The site on this bacterial ArsR family transcriptional regulator poses a problem of mixed chemistry. A helix presents an aromatic ring among small side chains, with histidines and an arginine close by, so a binder has to cover a nonpolar patch while accommodating the polar groups around it.

Target sequence: MEILAAAELLAALGHESRLSIFRLLVEAGENGLFASAIGEQLGMAPATLSFHLAHLSRVGLIHGQKEGRFIRYSTEYGTMDDLLSFLTQNCCEGRGGCLPRTEAPTTPAKRCASVRKTSSTPESTP

Starting nanobody (VHH) sequence: EVQLVESGGGLVQPGGSLRLSCAASGFTFDEYPMSWVRQAPGKGLEWVATLLNDGSEVDYVDSVKGRFTISRDNAKKSLYLQMNSLRAEDTAVYYCAADKMMYLPDSDEYDYRGQGTLVTVSS

Folding the sequences together gives this model.
């Protein structure tokens, strides 16, 4: 993934409405949700929802599948994985040992600031 | 009956400008996000720009950013596209489209679409 592609994805997610939609679809999993269900859960007007779904789809963060006259939306997990990999690749000068935030953080500021090894803890800081 | 009527297309030299207009009737215009989409010869539809129903948010395809400006006048039920610094690649039939539905905006999935106006950018 190139820096410009990652910037486009991050800019799309950098909107409150689009971030809410994306998180809801991630939580829904592979089955996704009909657009009407997304609007109902978020209290989002159809015009606003349509506008933001279109944006997320154009950048490749979500996709729609036509089911009759309705569209079911789900996340593009490959795109999400590629973005996360891009953001964490070559972490700590390529030495590894940097973890995504899938664990409870101790201090975010120390995740890649330095590599400190102690006998008691392998997590972010001593 | 819903109508979207585009106008303002024509022949223009590279670097020139055109202003497209779309007159809407038969629906509640101020409840719809409005889009311009275009179809180049021998190609499928390409989304160009979308403007939210109250004008508060706008998106453009990257190839037209900084050159095209979408606007609307809800009192006149009109949508506009100011096209500056036109290039040969902008040659297409331009369509005005409305979509309030939970569908992806594309050529066959818009609630309403006009018949189009031809823009030709040629030396």
């Amino acid at each position: 993934m190139e820096i410009l592609a990652a910037a486009e994805l991050l800019a799309a997610l950098g909107h409150e409405s689009r971030l809410s939609i994306f998180r809801l679809l991630v939580e829904a999993g592979e089955n996704g949700l009909f657009a009407s269900a997304i609007g109902e859960q978020l209290g989002m007007a159809p015009a606003t929802l349509s506008f933001h779904l279109a944006h997320l789809s154009r950048v490749g963060l979500i996709h729609g599948q036509k089911e009759g006259r309705f569209i079911r939306y789900s996340t593009e997990y490959g795109t999400m994985d590629d973005l996360l990999s891009f953001l964490t690749q070559n972490c700590c000068e390529g030495r590894g040992g940097c973890l995504p935030r899938t664990e409870a953080p101790t201090t975010p500021a120390k995740r890649c600031a330095s590599v400190r090894k102690t006998s008691s803890t392998p997590e972010s800081t001593p | 009956e819903v109508q979207l009527v585009e106008s303002g297309g024509g022949l223009v030299q590279p670097g020139g400008s055109l202003r497209l207009s779309c007159a809407a009737s038969g629906f509640t215009f101020d409840e719809y996000p409005m889009s311009w989409v275009r179809q180049a010869p021998g190609k499928g539809l390409e989304w160009v720009a979308t403007l939210l129903n109250d004008g508060s948010e706008v998106d453009y395809v990257d190839s037209v950013k900084g050159r095209f400006t979408i606007s609307r006048d809800n009192a006149k039920k009109s949508l506009y596209l100011q096209m500056n610094s036109l290039r040969a690649e902008d040659t297409a039939v331009y369509y005005c489209a409305a979509d309030k539905m939970m569908y992806l905006p594309d050529s066959d999935e818009y609630d309403y679409r006009g018949q189009g106006t031809l823009v030709t950018v040629s030396s």

Numbering runs sequentially along each chain and follows no antibody scheme. In the starting complex, the binder's CDR2 lies across target Phe51, CDR1 meets target Ala47, and CDR3 extends toward the strand carrying target Ile71. All structures and binding outcomes here come from computation, not measurement. Each trial is made from, and compared with, the parent sequence, meaning the best design up to that point.

## Trial 1: D59L and P105V

Binder Asp59 in CDR2 lies against target Phe51 and His55, hydrogen-bonds to that histidine and forms a salt bridge with target Arg58. Binder Pro105 in CDR3 rests on target Ala54. For this variant, predicted affinity falls sharply. It cannot be placed reliably on the target. Leucine's inability to make the polar contacts is a plausible cause, though replacing proline may also loosen CDR3.

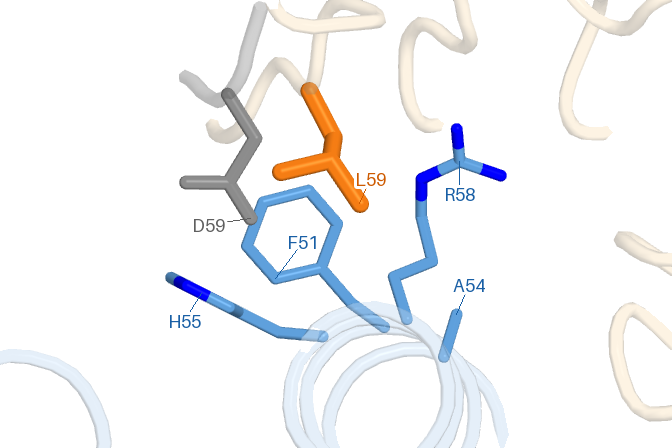
D59L is shown with the old side chain in gray, the new one in orange, and target Phe51, Ala54, His55 and Arg58 in blue. Dashes in these pictures mark polar contacts in a single prediction; the description keeps to bonds found in a majority of the models.

## Trial 2: E57V

Binder Glu57 in CDR2 hydrogen-bonds to target His15, a loop residue, and leans on target Phe51. If E57V is introduced, binding is expected to weaken greatly. No dependable bound arrangement emerges. Short, branched valine cannot supply the hydrogen bond, which suggests that a polar group reaching the histidine matters.

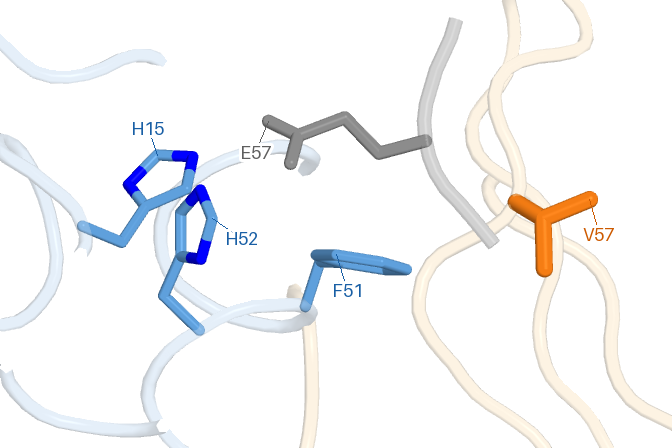
E57V is overlaid on the parent pose beside target His15, Phe51 and His52.

## Trial 3: P33G and D59G

Binder Pro33 in CDR1 sits against target Ala47, while binder Asp59 engages target Phe51, His55 and Arg58. The predicted effect of the two glycines is a large reduction in target engagement. The new contacts are uncertain. Both substitutions remove a contacting side chain and add backbone freedom, so either could be responsible.

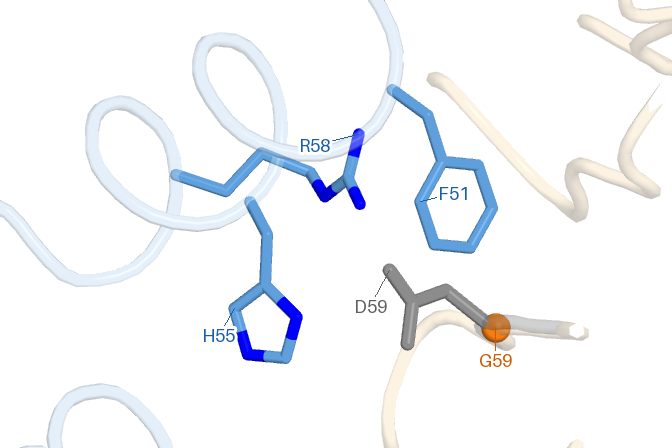
D59G is overlaid on the parent pose near target Phe51, His55 and Arg58.

## Trial 4: D99K

Binder Asp99, early in CDR3, has no consistent contact with the target. D99K likely makes the nanobody a much looser binder. Its position on the target becomes unclear, and direct contacts do not explain why. A long, positively charged side chain here might disturb the shape of CDR3.

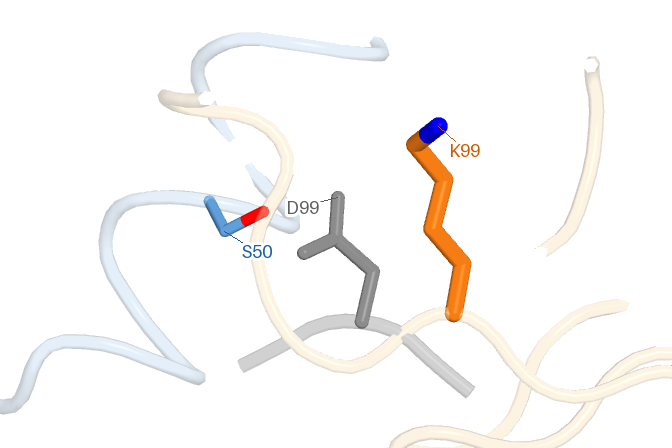
D99K is shown with target Ser50.

## Trial 5: T50I and M101S

Binder Thr50 in CDR2 contacts target Phe51, and binder Met101 in CDR3 makes a backbone hydrogen bond to target Ser50. The variant is predicted to bind far worse, with no trustworthy geometry. Isoleucine may crowd the aromatic ring, or serine may change how CDR3 sits, although it could in principle keep a backbone bond.

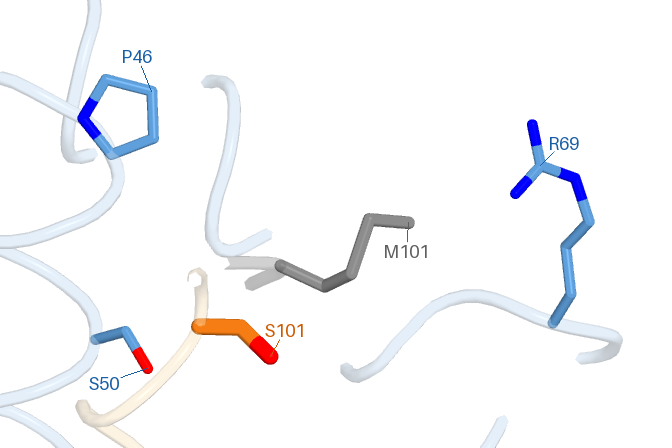
M101S is overlaid on the parent pose with target Pro46, Ser50 and Arg69.

## Trial 6: P33I and D59Y

These substitutions replace binder Pro33, which meets target Ala47, and binder Asp59, the partner of target His55 and Arg58. Computed affinity drops steeply, and the complex is poorly defined. Tyrosine is bulky and lacks the charge for a salt bridge, while isoleucine may reshape CDR1. Their effects cannot be separated.

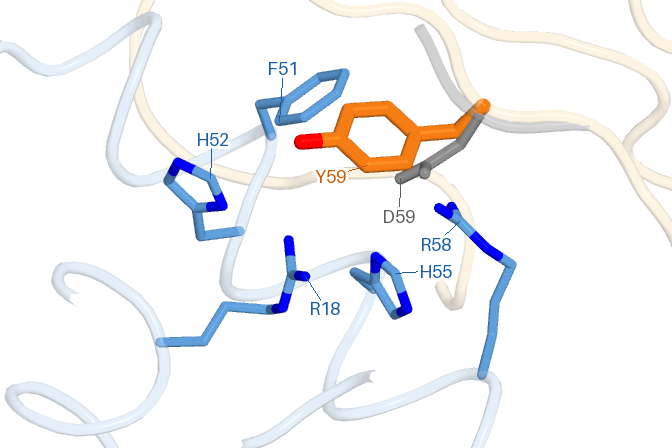
D59Y is overlaid on the parent pose among target Arg18, Phe51, His52, His55 and Arg58.

## Trial 7: N53Q

Binder Asn53 in CDR2 only grazes target Ala47. With N53Q introduced, binding is predicted to weaken. No reliable contacts can be assigned to the glutamine. Because it keeps the amide and adds a methylene, the result may reflect limited room beside the target helix.

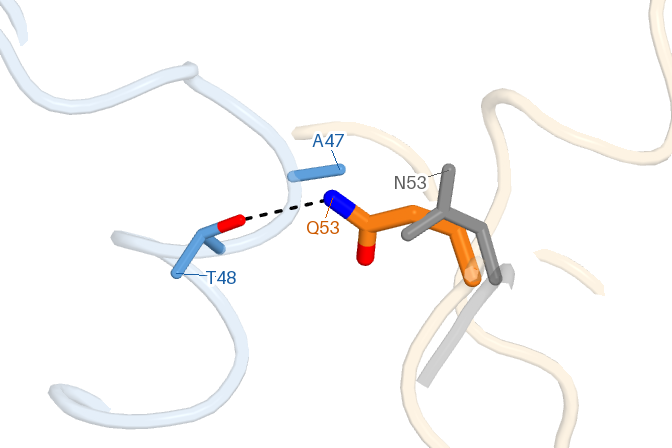
N53Q is shown beside target Ala47 and Thr48.

## Trial 8: V58T and K100N

Binder Val58 in CDR2 brushes target Phe51, and binder Lys100 in CDR3 brushes target Ala47. Modelled target engagement improves with the pair, and both substitutions enter the parent sequence. Binder Thr58 keeps the faint contact with target Phe51, while binder Asn100 just reaches target Ser50. Such light contacts do not explain the gain, and neither substitution can take the credit alone.

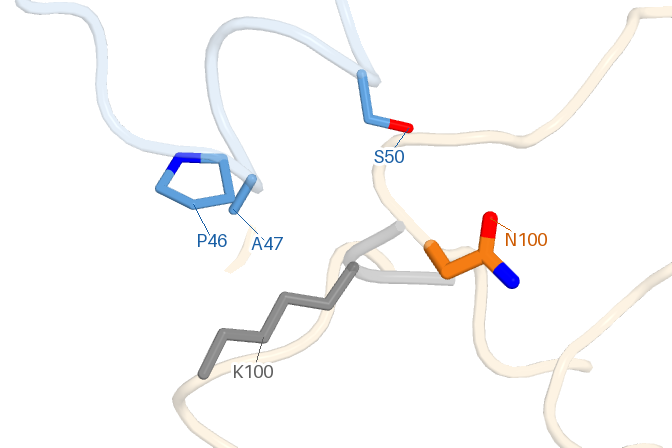
K100N is shown with target Pro46, Ala47 and Ser50.

## Trial 9: P33R and N53G

In the new parent sequence, binder Pro33 and Asn53 both rest against target Ala47. Together, P33R and N53G likely make a far looser binder. The variant finds no convincing placement. Arginine may be too large for this close approach to the helix, and glycine may take away useful packing.

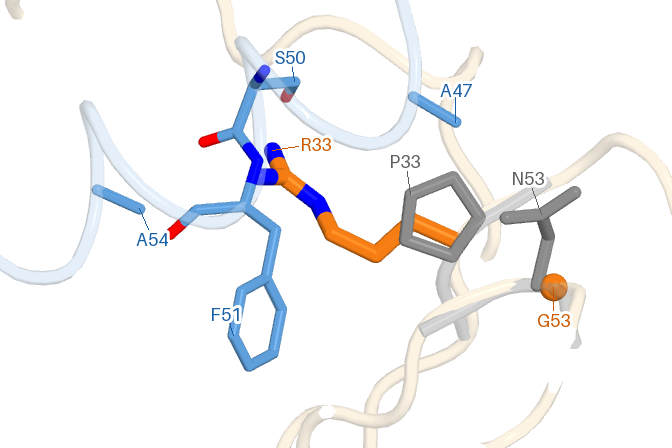
P33R and N53G are overlaid on the parent pose with target Ala47, Ser50, Phe51 and Ala54.

## Trial 10: L52N and P105L

Binder Leu52 in CDR2 covers target Ala47 and Phe51, whereas binder Pro105 only skims target Ala54 and Arg58. The variant is predicted to bind worse. Binder Asn52 still meets target Phe51 but no longer covers the alanine, and binder Leu105 has no lasting contact. Reduced nonpolar coverage could account for the loss, as could a change in CDR3 shape.

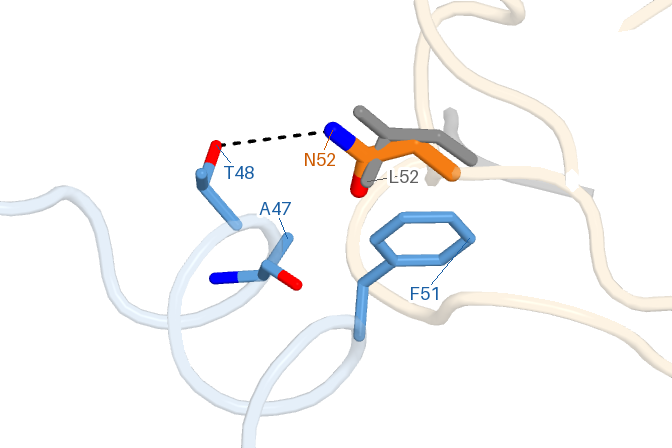
L52N is shown with target Ala47, Thr48 and Phe51.

## Trial 11: L52D and D59S

Binder Leu52 and Asp59 both contact target Phe51, with the leucine also touching target Ala47 and the aspartate holding target His55 and Arg58. For this variant, predicted affinity falls a long way, and no clear binding mode remains. The likely costs are a charge placed against nonpolar surface and a serine that cannot form the salt bridge.

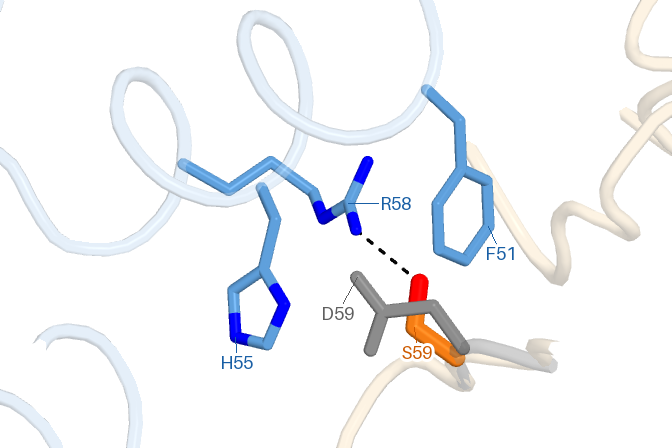
D59S is shown with target Phe51, His55 and Arg58.

## Trial 12: N53I and E57D

Binder Asn53 adjoins target Ala47. Binder Glu57 hydrogen-bonds to target His15 and His52 and lies along target Phe51. If both substitutions are made, binding is expected to weaken severely. The resulting interface is too uncertain to interpret. Aspartate keeps the charge but may fall short of the histidines, and branched isoleucine may fit poorly beside the alanine.

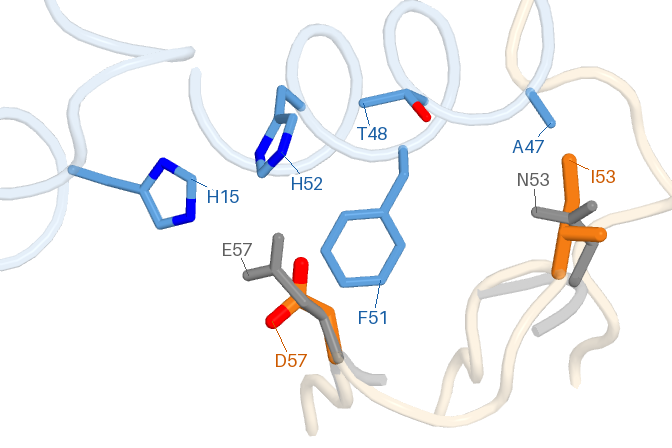
E57D and N53I are overlaid on the parent pose with target His15, Ala47, Thr48, Phe51 and His52.

## Trial 13: Y103W

Binder Tyr103 in CDR3 makes glancing contact with target Ile71 and Tyr73, both strand residues. The computed effect of Y103W is improved target engagement, and it is carried forward. Tryptophan lightly touches target Phe70 and Ile71, and binder Asp106 gains a salt bridge with target Arg69. Since the indole itself makes little contact, it may help by settling CDR3 differently.

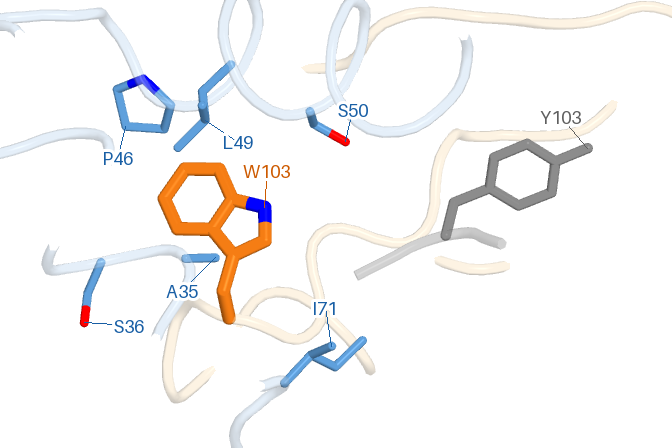
Y103W is shown, with the earlier binder laid onto the new pose, near target Ala35, Ser36, Pro46, Leu49, Ser50 and Ile71.

## Trial 14: L52A

Binder Leu52 still spans target Ala47 and Phe51. L52A likely makes the nanobody a much looser binder, and its docking becomes unreliable. Alanine is nonpolar but much smaller, so this single substitution suggests that the position needs enough bulk to reach the target's aromatic ring.

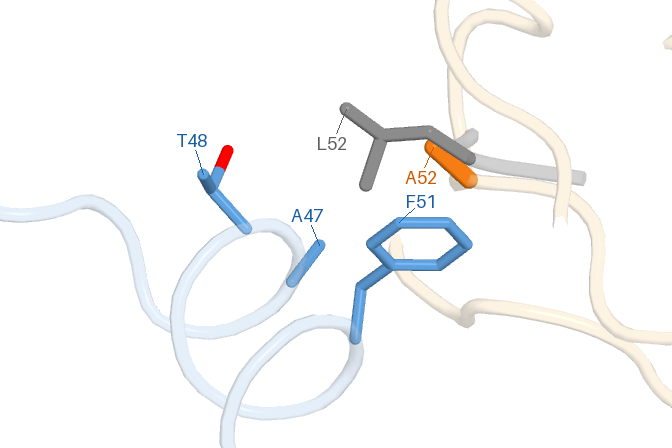
L52A is shown with target Ala47, Thr48 and Phe51.

## Trial 15: D59E

Binder Asp59 touches and hydrogen-bonds to target His55 and pairs with target Arg58. The D59E variant is predicted to bind worse. Glutamate lies against target Phe51 and His55, but the hydrogen bond is gone and its salt bridge goes to target Arg18 instead. Binder Asp106 also loses its bridge to target Arg69. Charge alone appears insufficient, as the longer side chain puts the carboxylate elsewhere.

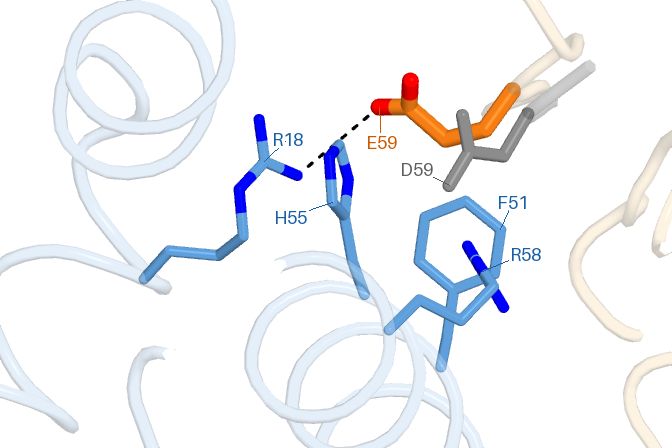
D59E is shown with target Arg18, Phe51, His55 and Arg58.

## Trial 16: T58V and D99M

Binder Thr58, which returns here to the starting valine, has marginal contact with target Phe51, as binder Asp99 does with target Ser50. Predicted affinity rises, and the variant becomes the parent sequence. Binder Val58 remains peripheral, while binder Met99 now sits against target Ser50. That added packing is a plausible reason, although the methionine is not tested alone. The gain comes despite loss of the salt bridge between binder Asp106 and target Arg69.

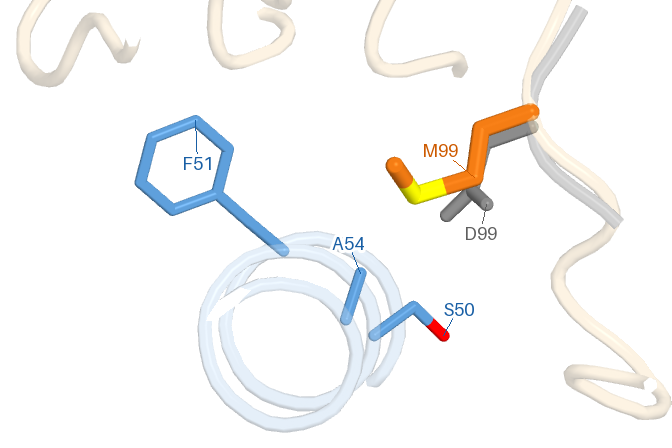
D99M is shown with target Ser50, Phe51 and Ala54.

## Trial 17: L104K and D106I

In CDR3, binder Leu104 grazes target Ile71 and Tyr73, and binder Asp106 now has no regular partner on the target. With both substitutions introduced, binding is expected to stay about the same, and the parent sequence is retained. The binder shifts its pose, but neither new side chain holds a contact. These positions probably contribute little in this background.

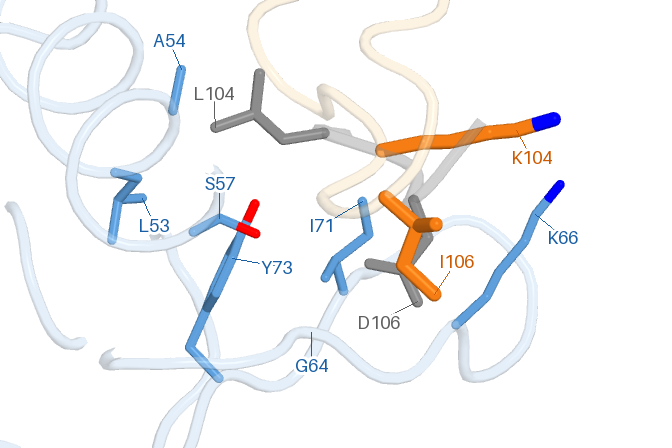
L104K and D106I are shown with target Leu53, Ala54, Ser57, Gly64, Lys66, Ile71 and Tyr73.

## The best design and what the target favors

The best design is the variant from trial 16: EVQLVESGGGLVQPGGSLRLSCAASGFTFDEYPMSWVRQAPGKGLEWVATLLNDGSEVDYVDSVKGRFTISRDNAKKSLYLQMNSLRAEDTAVYYCAAMNMMWLPDSDEYDYRGQGTLVTVSS

It differs from the start by D99M, K100N and Y103W, all in CDR3. It is predicted to bind far better than the starting nanobody, with moderate confidence in the modelled interface.

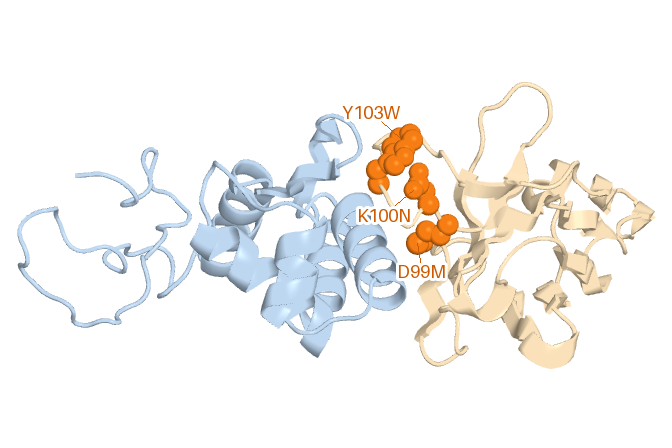
The whole final complex is shown with the target in pale blue, the binder in pale orange, and side chains that differ from the start as orange spheres.

The predictions favor a binder whose CDR2 covers target Phe51 and places acidic groups precisely on either side. Single substitutions support binder Leu52 for nonpolar bulk against target Ala47 and Phe51, binder Glu57 for a hydrogen bond to target His15, and binder Asp59 as a short acid for target His55 and Arg58. Beside target Ala47, binder Asn53 is preferred to the longer glutamine. Binder Pro33 and Thr50 also line the helix and are worth keeping, though they change only in paired trials. The binder's framework Trp47, against target Arg58, is untested.

In the binder's CDR3, the favored combination is uncharged Met99 against target Ser50, with Asn100 and the large aromatic Trp103, while Met101 meets target Ala47. Binder positions 104 and 106 appear more tolerant. The predictions argue against lysine at binder position 99, a small or polar replacement for Leu52, and removing or changing the length of the acidic side chains at 57 and 59.